Side-chain replacements in a minibinder for an archaeal YbhB/YbcL protein

The starting design is a 68-residue minibinder that rests two helices against its target, an archaeal Raf kinase inhibitor-like protein of the YbhB/YbcL family.

Target sequence: MELIVSLDFDYYPDRHTCKGRDISPKVRIEGLQRRFMALMLEDHDAPERPFVHWVIWNVPARAVIPEGVSKTERPSELDGAVQGSTTGGNIGYEGPCPPRGRTHRYDLKVYGYDEPLDLGPGATREELLALLEGQSTQYGVAAADYGR

Starting design: HREPELRPEYVEAHEILVAEFRALIAKPGPSEDDRRKIARLASIAVKFLKRVGRLDEAEQIKREYAAS

Folding the sequences together gives this model.
Amino acid sequence: MELIVSLDFDYYPDRHTCKGRDISPKVRIEGLQRRFMALMLEDHDAPERPFVHWVIWNVPARAVIPEGVSKTERPSELDGAVQGSTTGGNIGYEGPCPPRGRTHRYDLKVYGYDEPLDLGPGATREELLALLEGQSTQYGVAAADYGR
Amino acid sequence: HREPELRPEYVEAHEILVAEFRALIAKPGPSEDDRRKIARLASIAVKFLKRVGRLDEAEQIKREYAAS
């Protein structure tokens, strides 16, 4: 069963990137029928593996995630949500920052599931994915580019 | 029930996770943070292997963890 995931843009505004305020974008989710969701922002144009820009799970079902989710382990604006580590080693959202002169494509993946994951803050994309197997029943993706 | 296009992604994530677990348990002088991560990775790997029916491998991870 597919989720419809939407961003207000197909090219990142600077406020969501290393050139600006580096805050998370507003995310709209349609068709979610599960109690929770997890989100991952990935750069698949990185040389050897996706660079992971955002890992968050146990987000209570909602149609809109507001922009600017706090960069903390347990952002209070998303009751019960937990944030993991980016490839850069940061907690929470770390915006696009490709090499100058390069444009990369960033995939925002969203997974829907019914049971909260027993996974503490700071976990990686791989740890989250290994737990989502067998639990996730809905999936969607929104893509946008960024270059500097 | 699961999305078929995601199955290779889940398997790849598990393989990366197990490789990290094995690298950490082979590390001499693990820190407290290393030990906590070892325990976490073992737990996640075992849960995954049980869900996908790879029970002998789950027992192997448990043995490796116990010996670490």
């Amino acid at each position: 069963m597919e989720l419809i995931v939407s961003l207000d843009f197909d090219y990142y505004p600077d406020r969501h990137t290393c050139k600006g305020r580096d805050i998370s974008p507003k995310v709209r989710i349609e068709g979610l029928q599960r109690r929770f969701m997890a989100l991952m922002l990935e750069d698949h144009d990185a040389p050897e593996r996706p660079f992971v820009h955002w890992v968050i799970w146990n987000v209570p079902a909602r149609a809109v995630i507001p922009e600017g989710v706090s960069k903390t382990e347990r952002p209070s604006e998303l009751d019960g949500a937990v944030q993991g580590s980016t490839t850069g080693g940061n907690i929470g959202y770390e915006g696009p920052c490709p090499p100058r002169g390069r444009t990369h494509r960033y995939d925002l993946k969203v997974y829907g599931y019914d049971e909260p994951l027993d996974l503490g803050p700071g976990a990686t994309r791989e740890e989250l994915l290994a737990l989502l197997e067998g639990q996730s029943t809905q999936y969607g993706v929104a893509a946008a580019d960024y270059g500097r | 029930h699961r999305e078929p296009e995601l199955r290779p992604e889940y398997v790849e994530a598990h393989e990366i996770l197990v490789a990290e677990f094995r690298a950490l348990i082979a590390k001499p002088g693990p820190s407290e943070d290393d030990r906590r991560k070892i325990a976490r990775l073992a737990s996640i790997a075992v849960k995954f292997l049980k869900r996908v029916g790879r029970l002998d491998e789950a027992e192997q991870i448990k043995r490796e963890y116990a010996a670490s």

The binder gathers around the target helix running from Arg125 to Leu132. From binder helix 1, Tyr10, Ala13, Ile16 and Leu17 lie against this stretch, while Leu6 and Glu9 reach the target's neighboring strands. From binder helix 2, Arg40, Leu41 and Ile44 surround target Glu127, and Phe48 and Arg51 meet target Glu133.

All structures and outcomes here are computed, not measured, so real binding may differ. Each variant is made from the reference, the best design up to that point, and compared with it. Replacements are always in the binder.

How does predicted affinity change with R7L/Y10Q/R51K? In helix 1, Arg7 has no steady partner and Tyr10 lies against target Leu129, Leu132 and Glu133. In helix 2, Arg51 forms a salt bridge with target Glu133 and hydrogen bonds to the target backbone at Ala130 and Glu133.

Prediction: Affinity falls sharply, and the starting design remains the reference. The variant cannot be placed reliably on the target. Losing the aromatic ring or arginine's hydrogen bonds could be responsible, but the three effects cannot be separated.

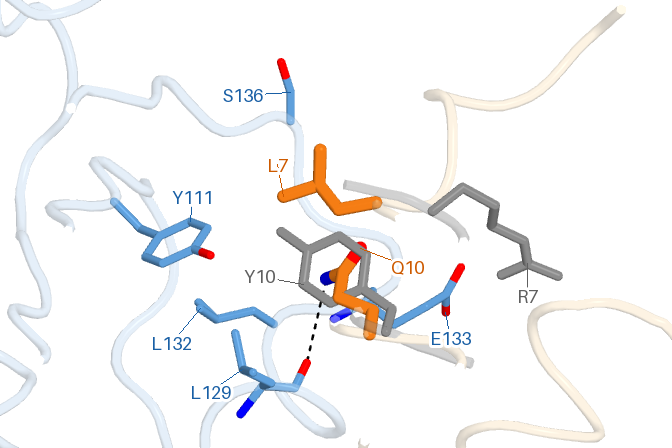
Y10Q and R7L near target Tyr111, Leu129, Leu132 and Glu133, with old side chains in gray, new ones in orange and target residues in blue. These views use one predicted model apiece and draw its polar contacts as dashes; the text goes by what most predictions agree on, which may be fewer bonds.

If the binder carried I44V, would its binding get stronger? Ile44, in helix 2, touches target Glu127 and Leu131.

Prediction: No, binding stays about the same, and the reference is kept. Val44 reaches both partners, and binder Arg40 settles against target Leu119, Ala123 and Glu127. Isoleucine's extra carbon appears dispensable.

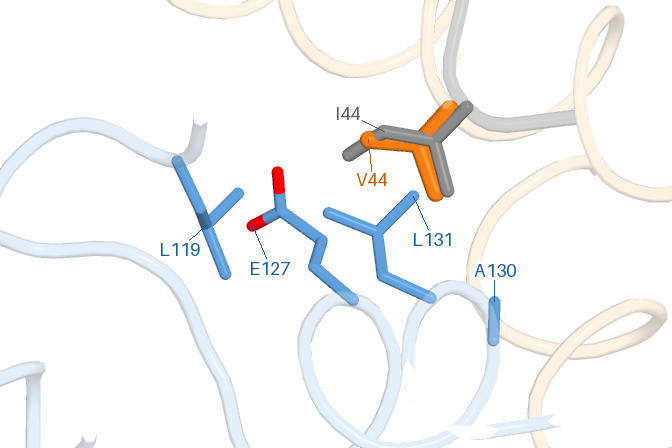
I44V beside target Leu119, Glu127, Ala130 and Leu131.

Is it true that R7A/R40L/K47I would leave binding unaffected? Arg7 has no lasting contact, while in helix 2 Arg40 forms a salt bridge with target Glu127 and Lys47 grazes target Leu131.

Prediction: No, binding drops steeply, and the variant is set aside. No dependable bound arrangement emerges. Leucine cannot supply the salt bridge, which is a plausible cause, though the other replacements may contribute.

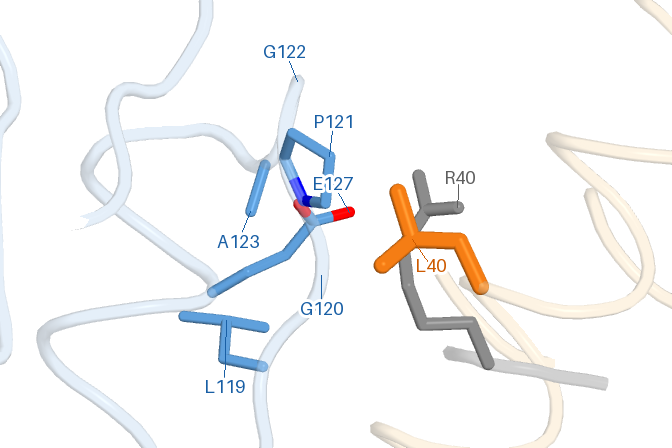
R40L near target Leu119, Pro121, Ala123 and Glu127.

True or false: would A13V favor binding relative to the reference? Ala13, in helix 1, sits against target Glu126 and Leu129.

Prediction: False; it strongly disfavors binding, so alanine stays. The binder's position becomes uncertain. Alanine's methyl group probably allows the helices to approach closely, leaving too little room for a branched valine.

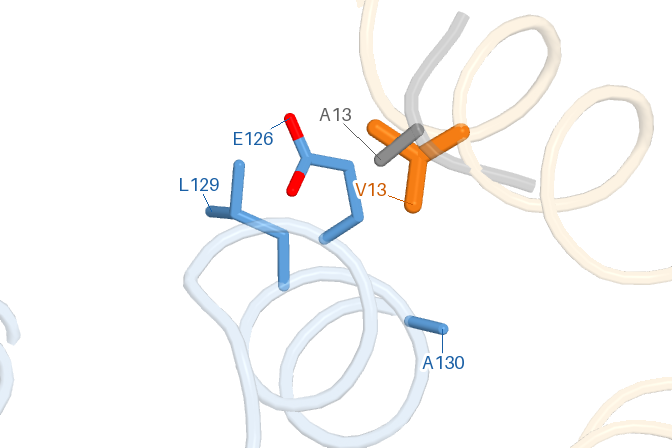
A13V facing target Glu126, Leu129 and Ala130.

How does Y10F fare compared with the reference? It removes the hydroxyl from Tyr10, which contacts target Leu129, Leu132 and Glu133.

Prediction: It fares far better and becomes the reference. Phe10 keeps those neighbors and adds target Tyr111. Binder Arg7 gains hydrogen bonds to target Thr137, although binder Glu9 loses its salt bridge to target Lys109 and binder Arg51 its bond to the backbone of target Glu133. The largely nonpolar patch likely prefers a ring with no hydroxyl to bury.

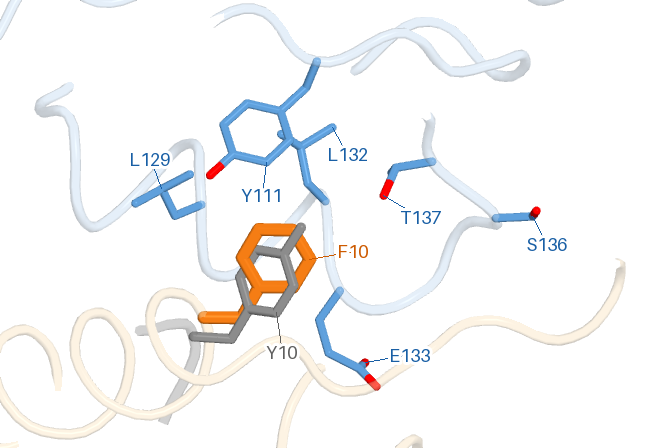
Y10F among target Tyr111, Leu129, Leu132 and Glu133.

What change in predicted affinity results from E3P? Glu3 lies in the loop before helix 1 and has no steady contact with the target.

Prediction: Affinity falls, and the Y10F design remains the reference. Pro3 finds no steady partner either, so the contacts do not explain the loss.

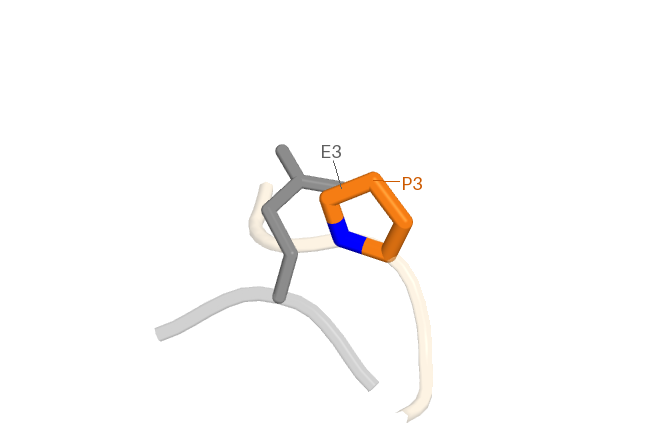
E3P, with no target residue close enough to be drawn.

If the binder carried L41K, would it hold the target more tightly? Leu41, in helix 2, rests against target Glu127.

Prediction: Yes, binding gets stronger, and L41K joins Y10F in the reference. Lys41 forms a salt bridge with target Glu127, and a positive charge plausibly suits this acidic neighbor better than leucine does. Binder Arg40 and Ile44 add contacts with target Ala123 and Ala130, respectively, though binder Glu20 now sits near the like charge of target Glu126.

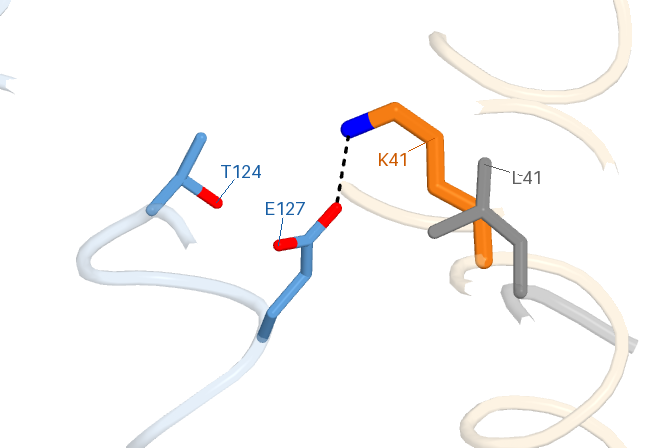
L41K beside target Thr124 and Glu127.

Is it true that R7S/I16N/K41Y would make no difference to binding? Arg7 now hydrogen bonds to target Thr137 and forms a salt bridge with target Glu2. Ile16, in helix 1, leans on target Glu126, and Lys41 pairs with target Glu127.

Prediction: No, binding drops greatly, and the reference stands. The complex cannot be modelled with confidence. Two positive charges and a nonpolar side chain disappear together, so no single replacement can be blamed.

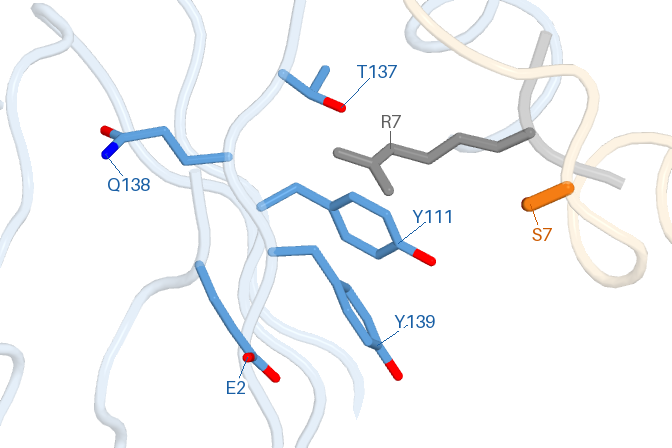
R7S near target Glu2, Tyr111, Thr137 and Tyr139.

True or false: with Lys41 in place, would E3P favor binding? Glu3 still has no regular partner on the target.

Prediction: False; binding is essentially unaffected, and the replacement is not kept. Pro3 again makes no lasting contact. Its earlier cost is absent in this background, for reasons the contacts do not reveal.

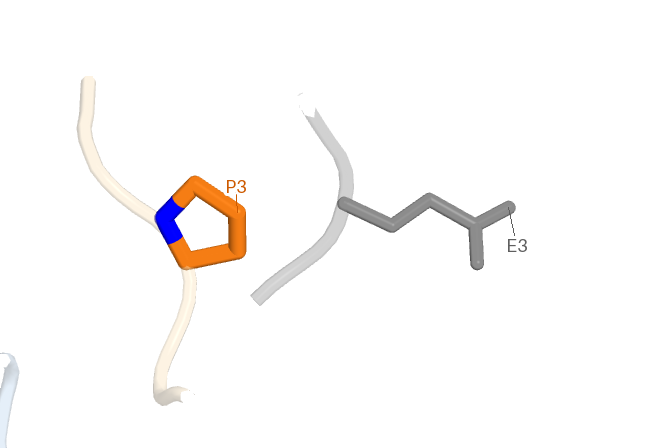
E3P, with the old binder laid onto the new pose and no target residue near enough to draw.

How does K47T compare with the reference? Lys47, in helix 2, only brushes target Leu131.

Prediction: It fares about equally, so Lys47 stays. Thr47 sits more fully against target Leu131 and binder Glu9 against target Tyr111, while binder Ile44 loses touch with target Ala130. These small changes may offset one another.

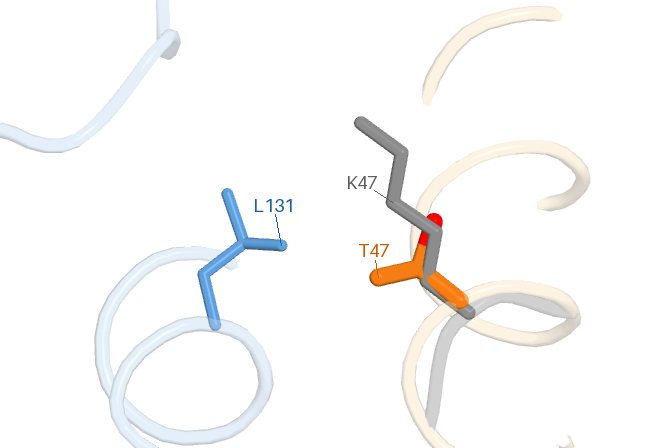
K47T beside target Leu131.

What happens to predicted affinity with R7Q? Arg7, in helix 1, has a salt bridge to target Glu2 and hydrogen bonds to the backbone and side chain of target Thr137.

Prediction: Affinity falls, and arginine is retained. Gln7 loses these links and merely skims target Glu133, although binder Glu9 regains its salt bridge with target Lys109. The shorter, neutral glutamine probably lacks the reach and charge useful in this pose.

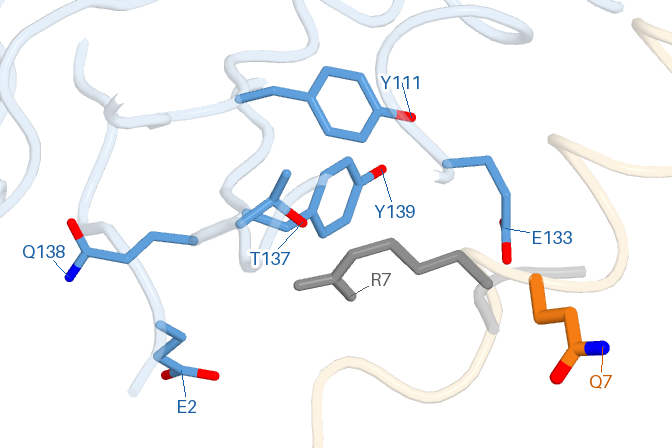
R7Q near target Glu2, Glu133 and Thr137.

If the binder carried R2T, would its binding strengthen? Arg2, in the opening loop, has no consistent target contact.

Prediction: No, binding stays about the same, and the reference is unchanged. Thr2 hydrogen bonds to target Glu133 and the backbone of Gly134. Binder Leu6 moves from target Glu133 to Tyr139 and binder Glu9 pairs with target Lys109, but binder Arg7 releases target Thr137. One set of contacts seems to be traded for another of similar worth.

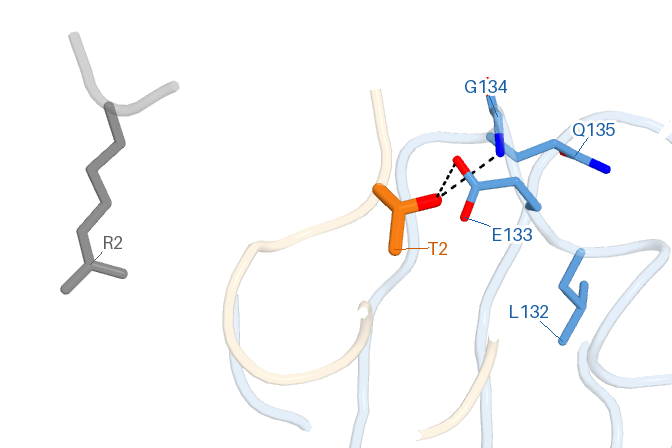
R2T near target Glu133 and Gly134, with the old binder laid onto the new pose.

Is it true that F10Y would leave binding as it is? It restores the hydroxyl to Phe10, which nestles among target Tyr111, Leu129, Leu132 and Glu133.

Prediction: No, binding drops, so phenylalanine stays. Tyr10 keeps only target Leu129 and Glu133, and binder Arg7 loses its hydrogen bonds to target Thr137. New polar contacts from binder Arg40 and Arg51 apparently do not compensate. This supports the inference that the hydroxyl keeps the ring from seating well.

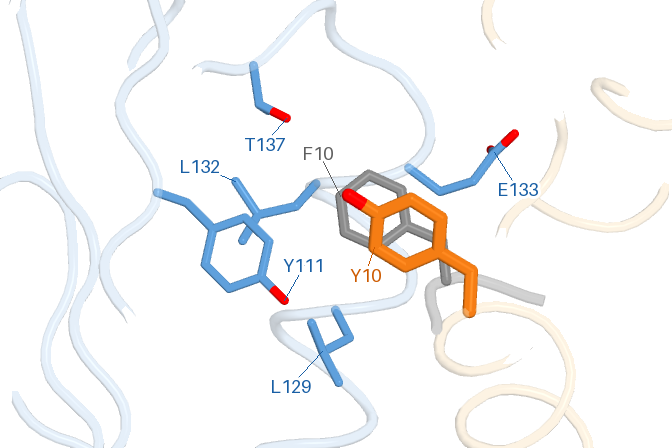
F10Y among target Tyr111, Leu129, Leu132 and Glu133.

True or false: would I16G improve on the binding of the reference? Ile16, in helix 1, lies against target Glu126.

Prediction: False; it heavily disfavors binding and is dropped. Gly16 hardly reaches target Glu126. Farther away, binder Arg7 loses a bond to the target backbone, binder Arg51 rearranges and binder Val52 leaves target Glu133. Glycine removes packing surface and tends to destabilize helices, and either effect could underlie the loss.

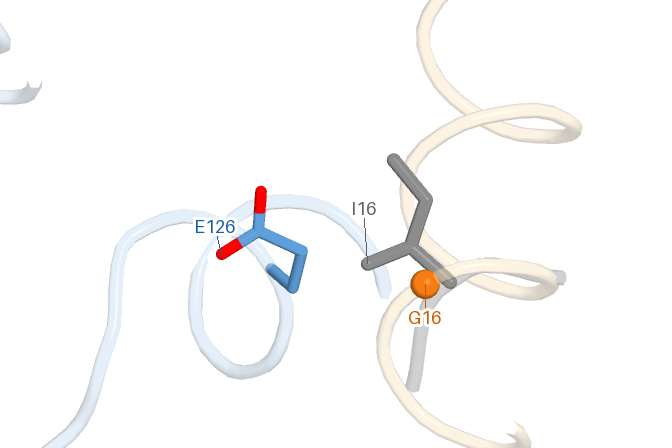
I16G beside target Glu126.

How does R2T/E3P/I44V fare against the reference? Arg2 and Glu3 have no steady partners, and Ile44 touches target Glu127, Ala130 and Leu131.

Prediction: It fares better, and all three replacements enter the reference. The binder shifts on the target. Thr2 hydrogen bonds to target Glu133 and the backbone of Gly134, Pro3 rests on target Thr137, and Val44 keeps target Glu127 and Leu131. Binder Leu6 leaves target Glu133 for Tyr111, Thr137 and Tyr139, while binder Arg7 gives up its bonds to target Thr137. None of these replacements helps when tried alone, which suggests cooperation, perhaps with threonine anchoring a loop that proline stiffens. The share belonging to each is unknown.

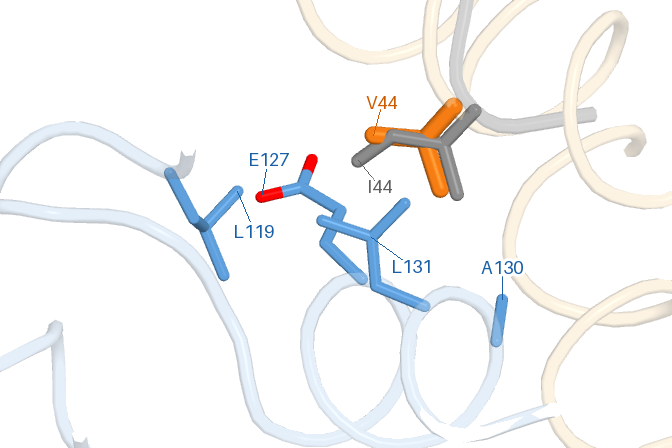
I44V near target Leu119, Glu127, Ala130 and Leu131.

How does predicted affinity respond to E9K? Glu9, in helix 1, forms salt bridges with target Lys109 and Arg125, hydrogen bonds to target Tyr111 and touches target Leu129, but lies near the like charge of target Glu42.

Prediction: Affinity holds steady, and the reference is kept. Lys9 loses those contacts and sits near the positive target Lys109, while binder Leu6 loses target Thr137. The contacts do not explain why this costs so little.

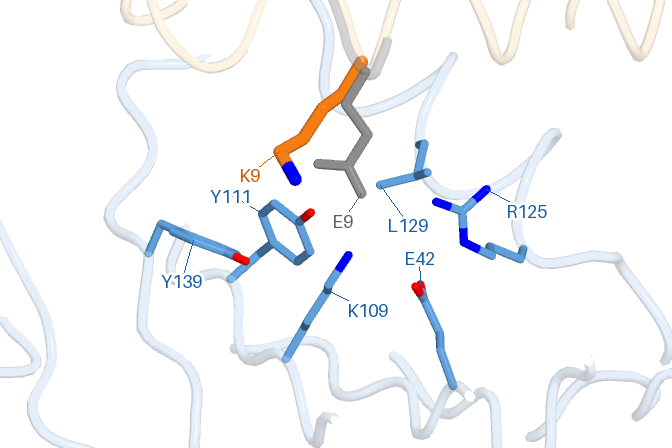
E9K among target Glu42, Lys109, Tyr111 and Arg125.

The best design overall carries R2T/E3P/Y10F/L41K/I44V. It is predicted to bind far better than the starting design, and its interface is modelled with confidence.

Final design: HTPPELRPEFVEAHEILVAEFRALIAKPGPSEDDRRKIARKASVAVKFLKRVGRLDEAEQIKREYAAS

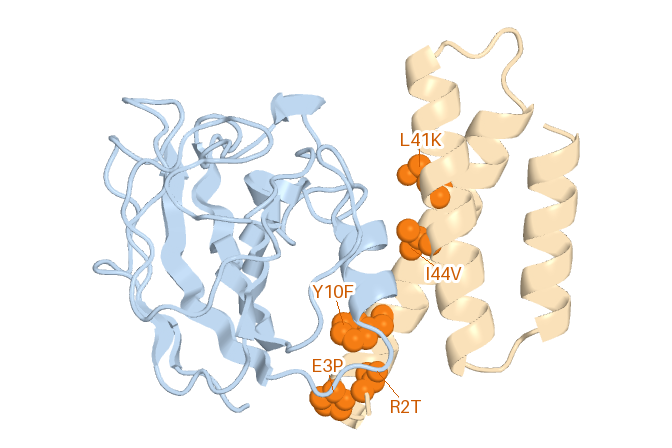
The whole final complex, with the target in pale blue, the binder in pale orange and side chains that differ from the start as orange spheres.

Against this target, the predictions favor a closely fitting nonpolar face on binder helix 1: phenylalanine at position 10 for the patch of target Tyr111, Leu129 and Leu132, a small alanine at 13, and a substantial side chain such as isoleucine at 16. On helix 2 they favor positive charge beside target Glu127, supplied by Lys41 and probably also Arg40. Binder Thr2 and Pro3 are favored as a set with Val44, in a pose that brings the opening loop against target Glu133, Gly134 and Thr137. Binder positions 9, 44 and 47 tolerate the single replacements tried.

The predictions disfavor a ring hydroxyl at binder position 10, valine's added bulk at 13, glycine at 16, and glutamine at 7 where arginine reaches target Glu2 and Thr137. They also weigh against combinations that strip away several charged or nonpolar contacts at once.